Designing a minibinder for a DUF6957 domain-containing protein

The target is a DUF6957 domain-containing protein from Alteromonadales.

Target sequence: MKTTPTAHLNNLVSAFNHEGDLFDAGCDECDIDLYKSKSRKLFPYKSICVVKSWMWWDFEVTEEQSSLLKQNGQHASLIKADNVIDDETGRFRSGDWVRSSPLVSFTENCIFETQNTVYLLVGKGSRKTVSLDTAIAFV

Starting binder sequence: SLKDMKKIFKSDDTKNLDESEEKVEKKIDDIVEEAKKNPNDSNIEKLTKKLLKILKYYKPPSLQKKVISAFEELAKLLQ

The two are predicted to dock like this:
């Protein structure tokens, strides 16, 4: 079902401005090197992007869309982070914001694996639910 | 559709572009001014997509904030 232009705009504004609920995840800054090493061992062929000021977005999907995600080993979640600390690929500079692709696995309470990139979550973050239309809007 | 779902679930964020922040800020201002001139639903939808492309390619947080403000202005025009 198509979202009206006004509803779509309001959903976008809400997603970027509303902080969501505190989510007890992320590692301490002093442990970044430890968790980078664990991430490299777990996922030796994926780049690591270290981020803070992050928000975990769960996005609403239909049962059919959920089944497609599960077939790919994915979940209906992504990270929107407002402060890249370090990106191994050099695509993002320190201080940039970034959006992940859908979650593949989450381990050690801070290692957010996606298909191409491991996002190491640093510091406290938040979690909210957004519509699929919002989650895909800037992809 | 299934094609759109697959695309979203496989793509990571894209790389930054080189354009200066000032040029991008002007693009945002121009989009808002065009929306004010022609605030019909179809035009607002097109201009929203242009703003979303700016978010996709330009990662300074200051530009994110300016785009969000532009979304707020566009939403007001549809009332």
């Amino acid at each position: 079902m198509k979202t009206t232009p006004t509803a779509h705009l309001n959903n976008l504004v809400s997603a970027f401005n509303h902080e969501g609920d505190l989510f007890d995840a992320g590692c301490d800054e002093c442990d970044i090197d430890l968790y980078k090493s664990k991430s490299r061992k777990l996922f030796p062929y994926k780049s690591i992007c270290v981020v803070k000021s992050w928000m975990w977005w769960d996005f609403e999907v239909t049962e059919e869309q959920s089944s497609l995600l599960k077939q790919n080993g994915q979940h209906a979640s992504l990270i929107k982070a407002d402060n890249v600390i370090d990106d191994e690929t050099g695509r993002f500079r320190s201080g940039d914001w970034v959006r992940s692709s859908p979650l593949v696995s989450f381990t050690e309470n801070c290692i957010f694996e996606t298909q191409n990139t491991v996002y190491l979550l640093v510091g406290k973050g938040s979690r909210k639910t957004v519509s699929l239309d919002t989650a895909i809007a800037f992809v | 559709s299934l094609k759109d779902m697959k695309k979203i679930f496989k793509s990571d964020d894209t790389k930054n572009l080189d354009e200066s922040e000032e040029k991008v800020e002007k693009k945002i201002d121009d989009i808002v001014e065009e929306a004010k001139k022609n605030p019909n639903d179809s035009n607002i939808e097109k201009l929203t997509k242009k703003l979303l492309k700016i978010l996709k390619y330009y990662k300074p947080p200051s530009l994110q904030k300016k785009v969000i403000s532009a979304f707020e202005e566009l939403a007001k025009l549809l009332q």

All structures and binding outcomes here are computed predictions, and none comes from an experiment.

Round 1. The L52A/L55A/K59R variant is predicted to lose strength against the running best, here the starting design. In binder helix 2, Leu52 packs against target Leu12 and Ala137, and Leu55 against Phe16 and Trp97; the alanines reach only Phe138. In the following loop, Arg59 keeps the contacts of lysine and adds a hydrogen bond to the backbone of target Trp97. Lost nonpolar packing is a plausible cause, though no mutation is isolated.

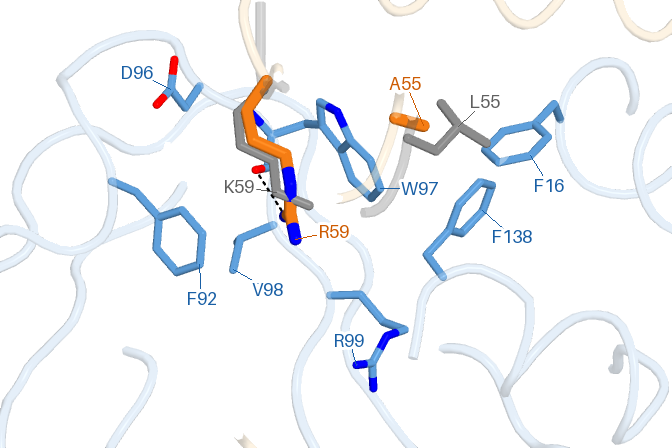
K59R and L55A near target Phe16, Trp97 and Phe138, with old side chains gray, new ones orange and target residues blue. In every panel, a dashed line is a polar contact in that particular model; only those that persist from model to model count as bonds in the text.

Round 2. If you make K59F alone, predicted binding goes down. Binder Lys59 lies against target Phe92, Asp96 and Trp97 and forms a backbone-to-backbone hydrogen bond with Trp97. Phenylalanine retains only the Trp97 packing, and binder Asp13 loses some of its hold on target Val98 and Arg99. A rigid ring seems a poor substitute for a slender, flexible chain.

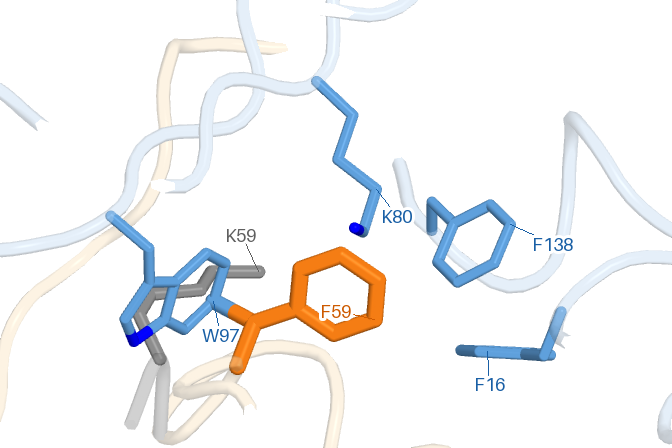
K59F near target Phe16, Lys80 and Trp97, with the old binder laid onto the new pose.

Round 3. Were the binder to take on D12T/E72F, the expected result would be a loss of binding. Asp12, in the binder's long N-terminal loop, hydrogen-bonds to target Ser101 and Thr117, whereas threonine finds no steady partner. In helix 3, Phe72 still touches target Val13 but replaces the glutamate's hydrogen bond to Asn17 with simple packing. Either polar loss could matter.

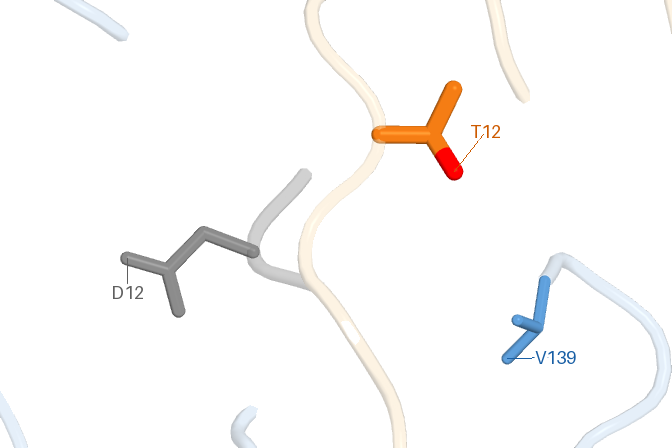
D12T with target Val139, the old binder laid onto the new pose.

Round 4. The D13Y/K59F/I68M variant loses much of its predicted strength, and no reliable bound arrangement emerges. In the running best, binder loop residue Asp13 packs against target Phe92, Val98 and Arg99 and hydrogen-bonds to Arg91 and Arg99, while Ile68 in helix 3 touches target Phe16. K59F is already unfavorable alone; the further decline could come from either added mutation.

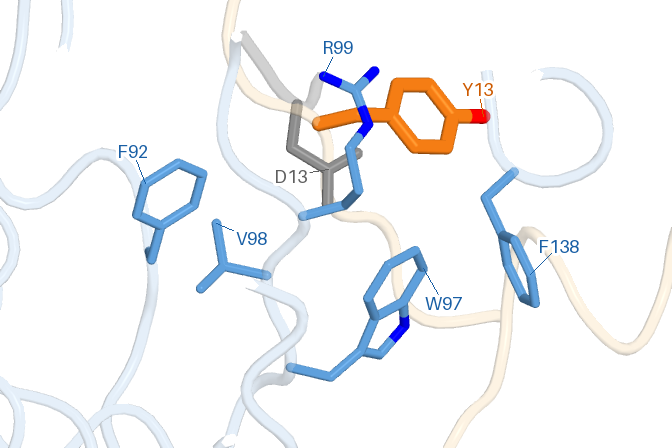
D13Y near target Phe92, Val98 and Arg99.

Round 5. If you make K56F/A75K, predicted binding falls sharply, again without a dependable pose. Lys56 in binder helix 2 ordinarily packs against target Val139 and hydrogen-bonds to its backbone, and Ala75 in helix 3 rests on target Leu9. A bulky ring at the first site or a charge beside leucine at the second might be responsible.

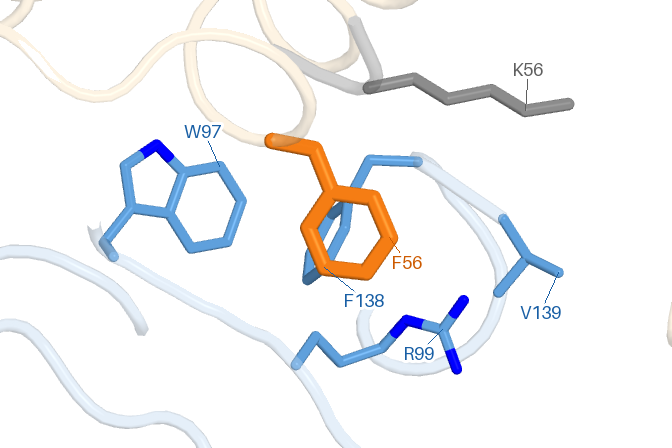
K56F near target Phe138 and Val139, with the variant laid onto the earlier design's pose.

Round 6. With S11A/L52N, the expected result is an improvement in binding. Binder loop residue 11 gives up a backbone hydrogen bond to target Arg99, and Asn52 keeps the contact with target Ala137 but not Leu12. Elsewhere, binder Asn16 gains a backbone hydrogen bond with target Arg91, and binder Leu55 reaches Phe138. The mutated sites themselves do not explain the gain, which may reflect a resettled interface. Both mutations enter the running best.

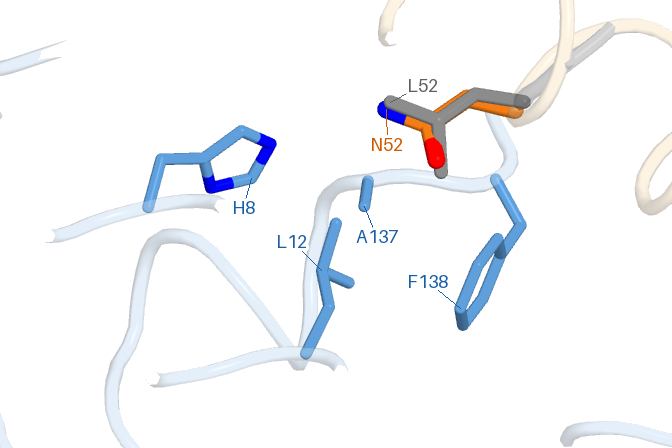
L52N among target His8, Leu12, Ala137 and Phe138.

Round 7. The N16Q variant keeps roughly the predicted strength of the running best. Asn16, in the binder's long loop, hydrogen-bonds to target Asp96 and Arg91. Glutamine keeps both partners, reaching the Arg91 backbone with its side chain instead of its main chain. The longer amide offers no evident advantage, and Asn16 stays.

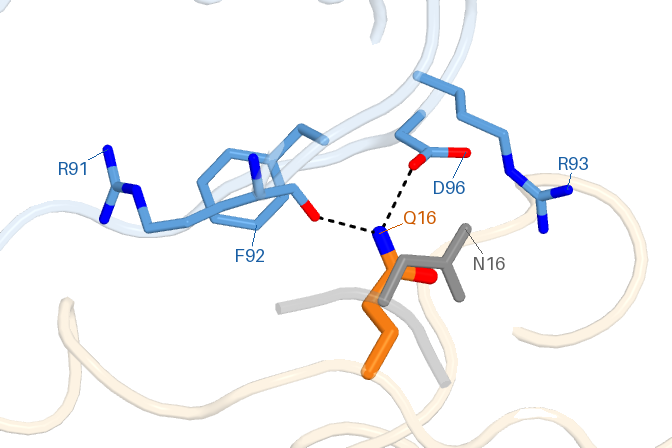
N16Q beside target Arg91 and Asp96.

Round 8. If you make E45Q, predicted binding stays put. Glutamate and glutamine at this position in binder helix 2 both pack against target Pro5. The contact appears not to need a negative charge, and the mutation is not kept.

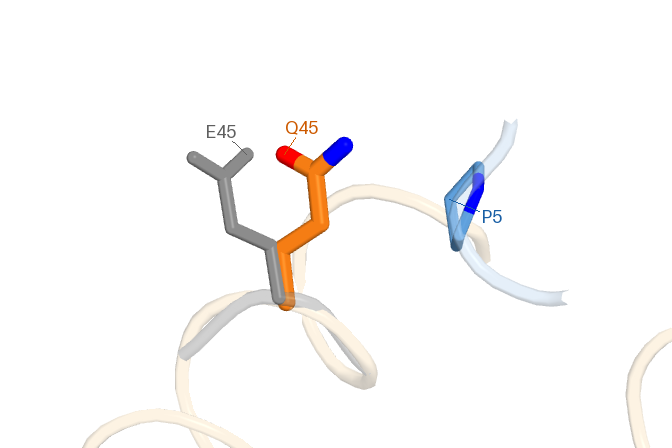
E45Q beside target Pro5.

Round 9. Were the binder to take on K59Y, a large loss of binding would be expected. Tyrosine only grazes target Asp96 and Trp97, giving up the lysine's Phe92 packing and backbone hydrogen bond. Binder Asn16 also loses its bonds to target Arg91 and Asp96. Together with K59F, this suggests that an aromatic ring here unsettles both binder loops.

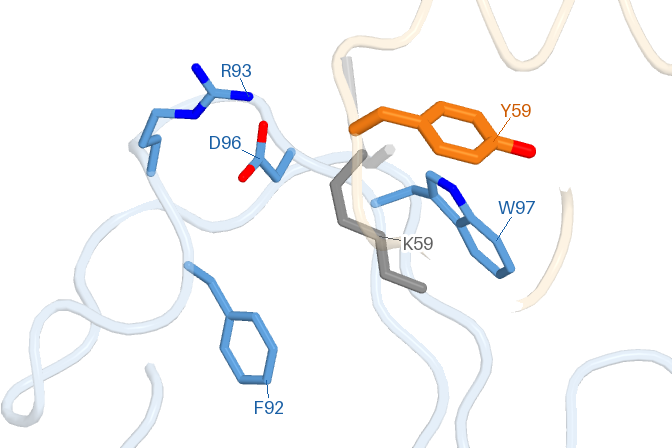
K59Y near target Phe92, Asp96 and Trp97.

Round 10. The D12Y variant is predicted to be much weaker than the running best. The hydrogen bond from binder Asp12 to target Ser101 disappears, and tyrosine merely brushes target Arg99 and Asn116. Contacts shift along the preceding stretch of binder loop, where Phe9 leaves target Pro102. The small carboxylate probably holds this loop in a way the ring cannot.

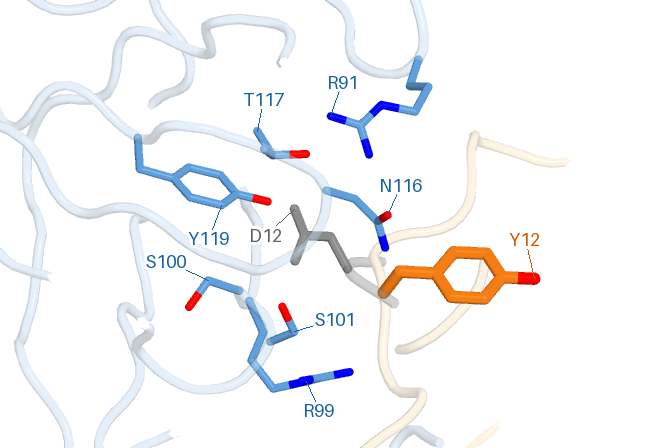
D12Y near target Arg99, Ser101 and Asn116.

Round 11. If you make P61D, predicted binding goes down. Pro61, at the start of binder helix 3, packs against target Gly95. Aspartate loses that contact and brings a negative charge close to target Asp82. Repulsion is a likely cause, perhaps compounded by the loss of proline's rigidity.

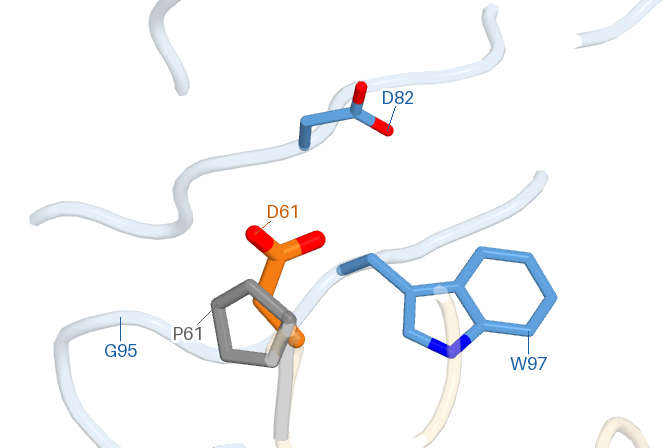
P61D near target Asp82, Gly95 and Trp97.

Round 12. With F9L/A75E, the expected result is a large loss of binding. Binder loop residue Phe9 sits among the target's nonpolar Phe59, Pro102, Leu132 and Ile136; leucine lies instead against Leu68, Leu69 and Asn72. Binder Glu75 touches target Thr6 in place of Leu9, which binder Leu74 also leaves. Two hydrophobic patches are disturbed together, so their shares of the loss are unknown.

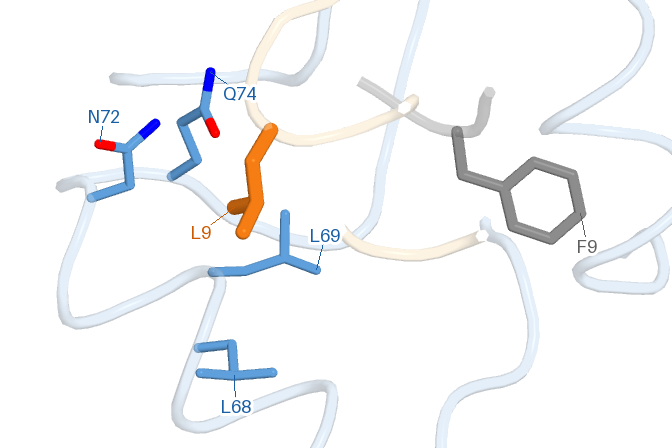
F9L near target Leu68, Leu69 and Asn72, with the old binder laid onto the new pose.

Round 13. The D12N/D18S/E45Y variant gives up much of the running best's predicted strength. In the binder's long loop, Asn12 loses the hydrogen bond to target Ser101, and Ser18 loses the aspartate's salt bridge to target Arg93. Binder Tyr45 keeps target Pro5 and adds His8. Removing two negative charges near the target's arginines may be the cost, but neither change is isolated here.

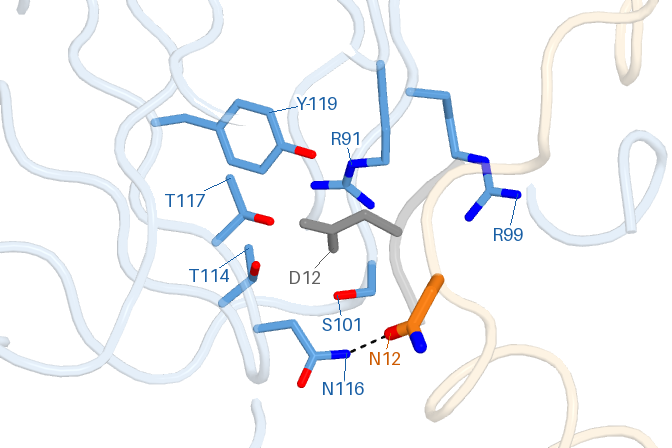
D12N near target Arg91, Arg99, Ser101 and Thr117.

Round 14. If you make F71Y, predicted binding goes up. In binder helix 3, tyrosine packs against target Leu9 and Leu12 just as phenylalanine does. Binder Asn52 gains a hydrogen bond to target His8, and binder Ile8 reaches target Pro102. The added hydroxyl shows no target bond of its own, so the benefit may be indirect. Tyr71 is carried forward.

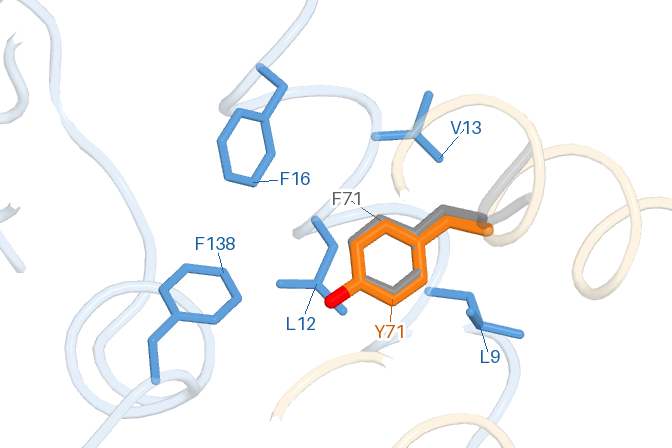
F71Y beside target Leu9, Leu12 and Phe16.

Round 15. Were the binder to take on N16P, essentially no change in binding would be expected. Proline trades the asparagine's hydrogen bonds to target Arg91 and Asp96 for packing against Phe92. Binder Asp12 gains a backbone hydrogen bond to target Arg99, while binder Asp18 loses its salt bridge. Gains and losses apparently cancel, and Asn16 remains.

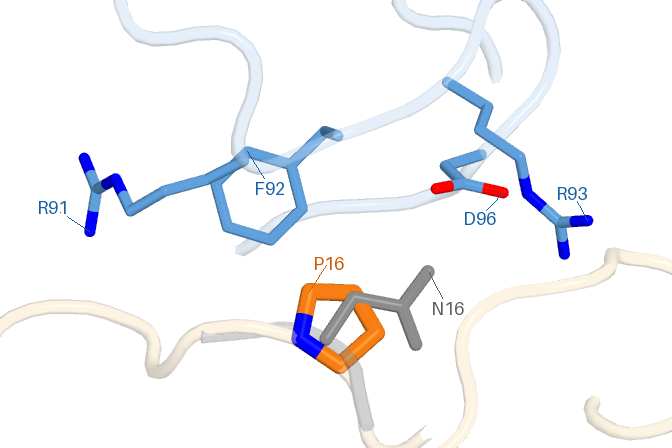
N16P near target Arg91, Phe92 and Asp96.

Round 16. The E45M variant roughly matches the running best in predicted strength. Binder Met45 preserves the glutamate's packing against target Pro5 and extends it to His8. As with glutamine, this position seems tolerant but unrewarding, and Glu45 stays.

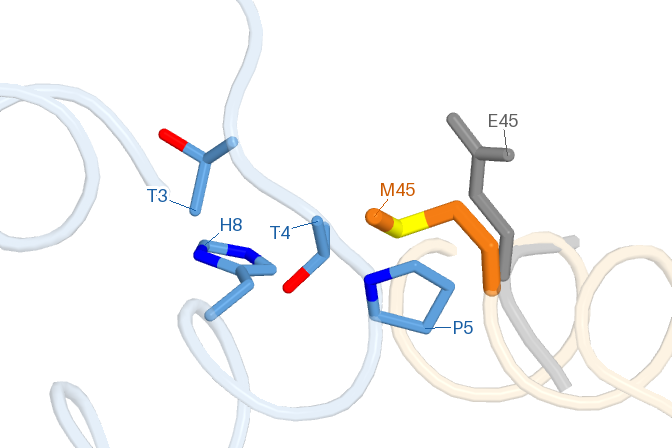
E45M beside target Pro5 and His8.

Round 17. If you make K56A/I68V/A75L, predicted binding rises. Binder Ala56 keeps target Phe138 but releases Val139, and binder Val68 still touches target Phe16. Binder Leu75 extends the alanine's contact with target Leu9 to Thr6 and Asn10. Fuller packing along this target helix is a plausible reason, although the credit cannot be divided. All three mutations join the running best.

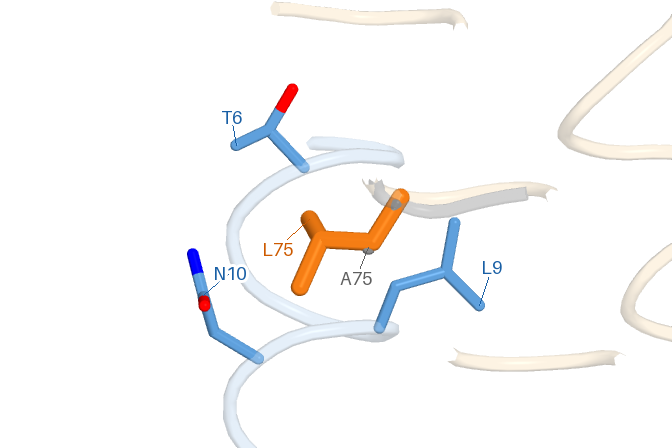
A75L beside target Thr6, Leu9 and Asn10.

Round 18. With L2M, little or no change in binding is expected. Near the binder's N-terminus, Leu2 packs against target Leu132, whereas methionine packs against Ile136. One nonpolar contact seems as good as the other, and Leu2 is retained.

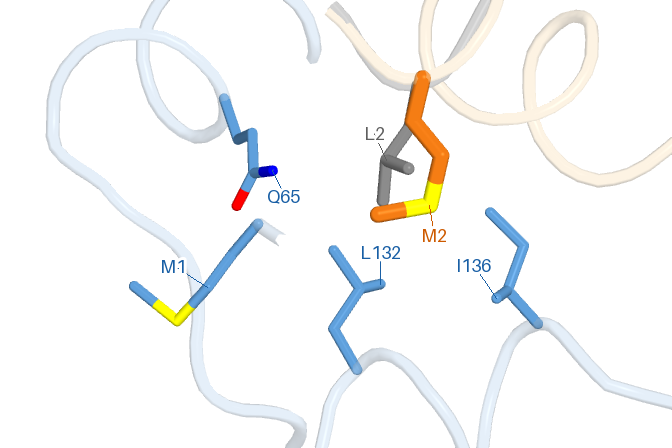
L2M near target Leu132 and Ile136.

The best design overall is that of round 17, carrying S11A/L52N/K56A/I68V/F71Y/A75L. It is predicted to bind far better than the starting design, and its interface is modelled with confidence.

Final binder sequence: SLKDMKKIFKADDTKNLDESEEKVEKKIDDIVEEAKKNPNDSNIEKLTKKLNKILAYYKPPSLQKKVVSAYEELLKLLQ

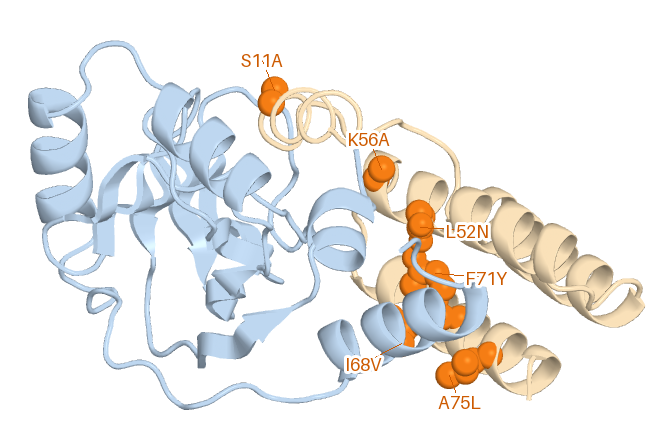
The final complex, with the target pale blue, the binder pale orange and side chains that differ from the start as orange spheres.

The predictions favor a binder that covers two nonpolar patches on this target and makes polar contacts between them. On the target's N-terminal helix, Leu9, Leu12 and Phe16 suit hydrophobic side chains such as binder Leu55, Val68, Leu74 and Leu75. Tyrosine is preferred to phenylalanine at binder position 71, with Asn52 able to hydrogen-bond to target His8. The other patch, around target Phe59, Pro102, Leu132 and Ile136, holds the ring of binder Phe9, although that residue is never mutated alone.

Between the patches, the predictions favor keeping binder Asp12 near target Ser101 and Thr117, Asp13 against Arg99, and the flexible Lys59 along Phe92, Asp96 and Trp97. Every variant that replaces Asp12 fares worse, though only tyrosine is tested alone. Binder positions 2, 16 and 45 accept several side chains without predicted gain.

The changes to avoid, by these predictions, are aromatic rings at binder positions 12 and 59 and a negative charge at 61, close to target Asp82. Charged residues at binder position 75 and the joint trimming of Leu52 and Leu55 to alanine also look unfavorable, but that evidence comes only from combined mutations.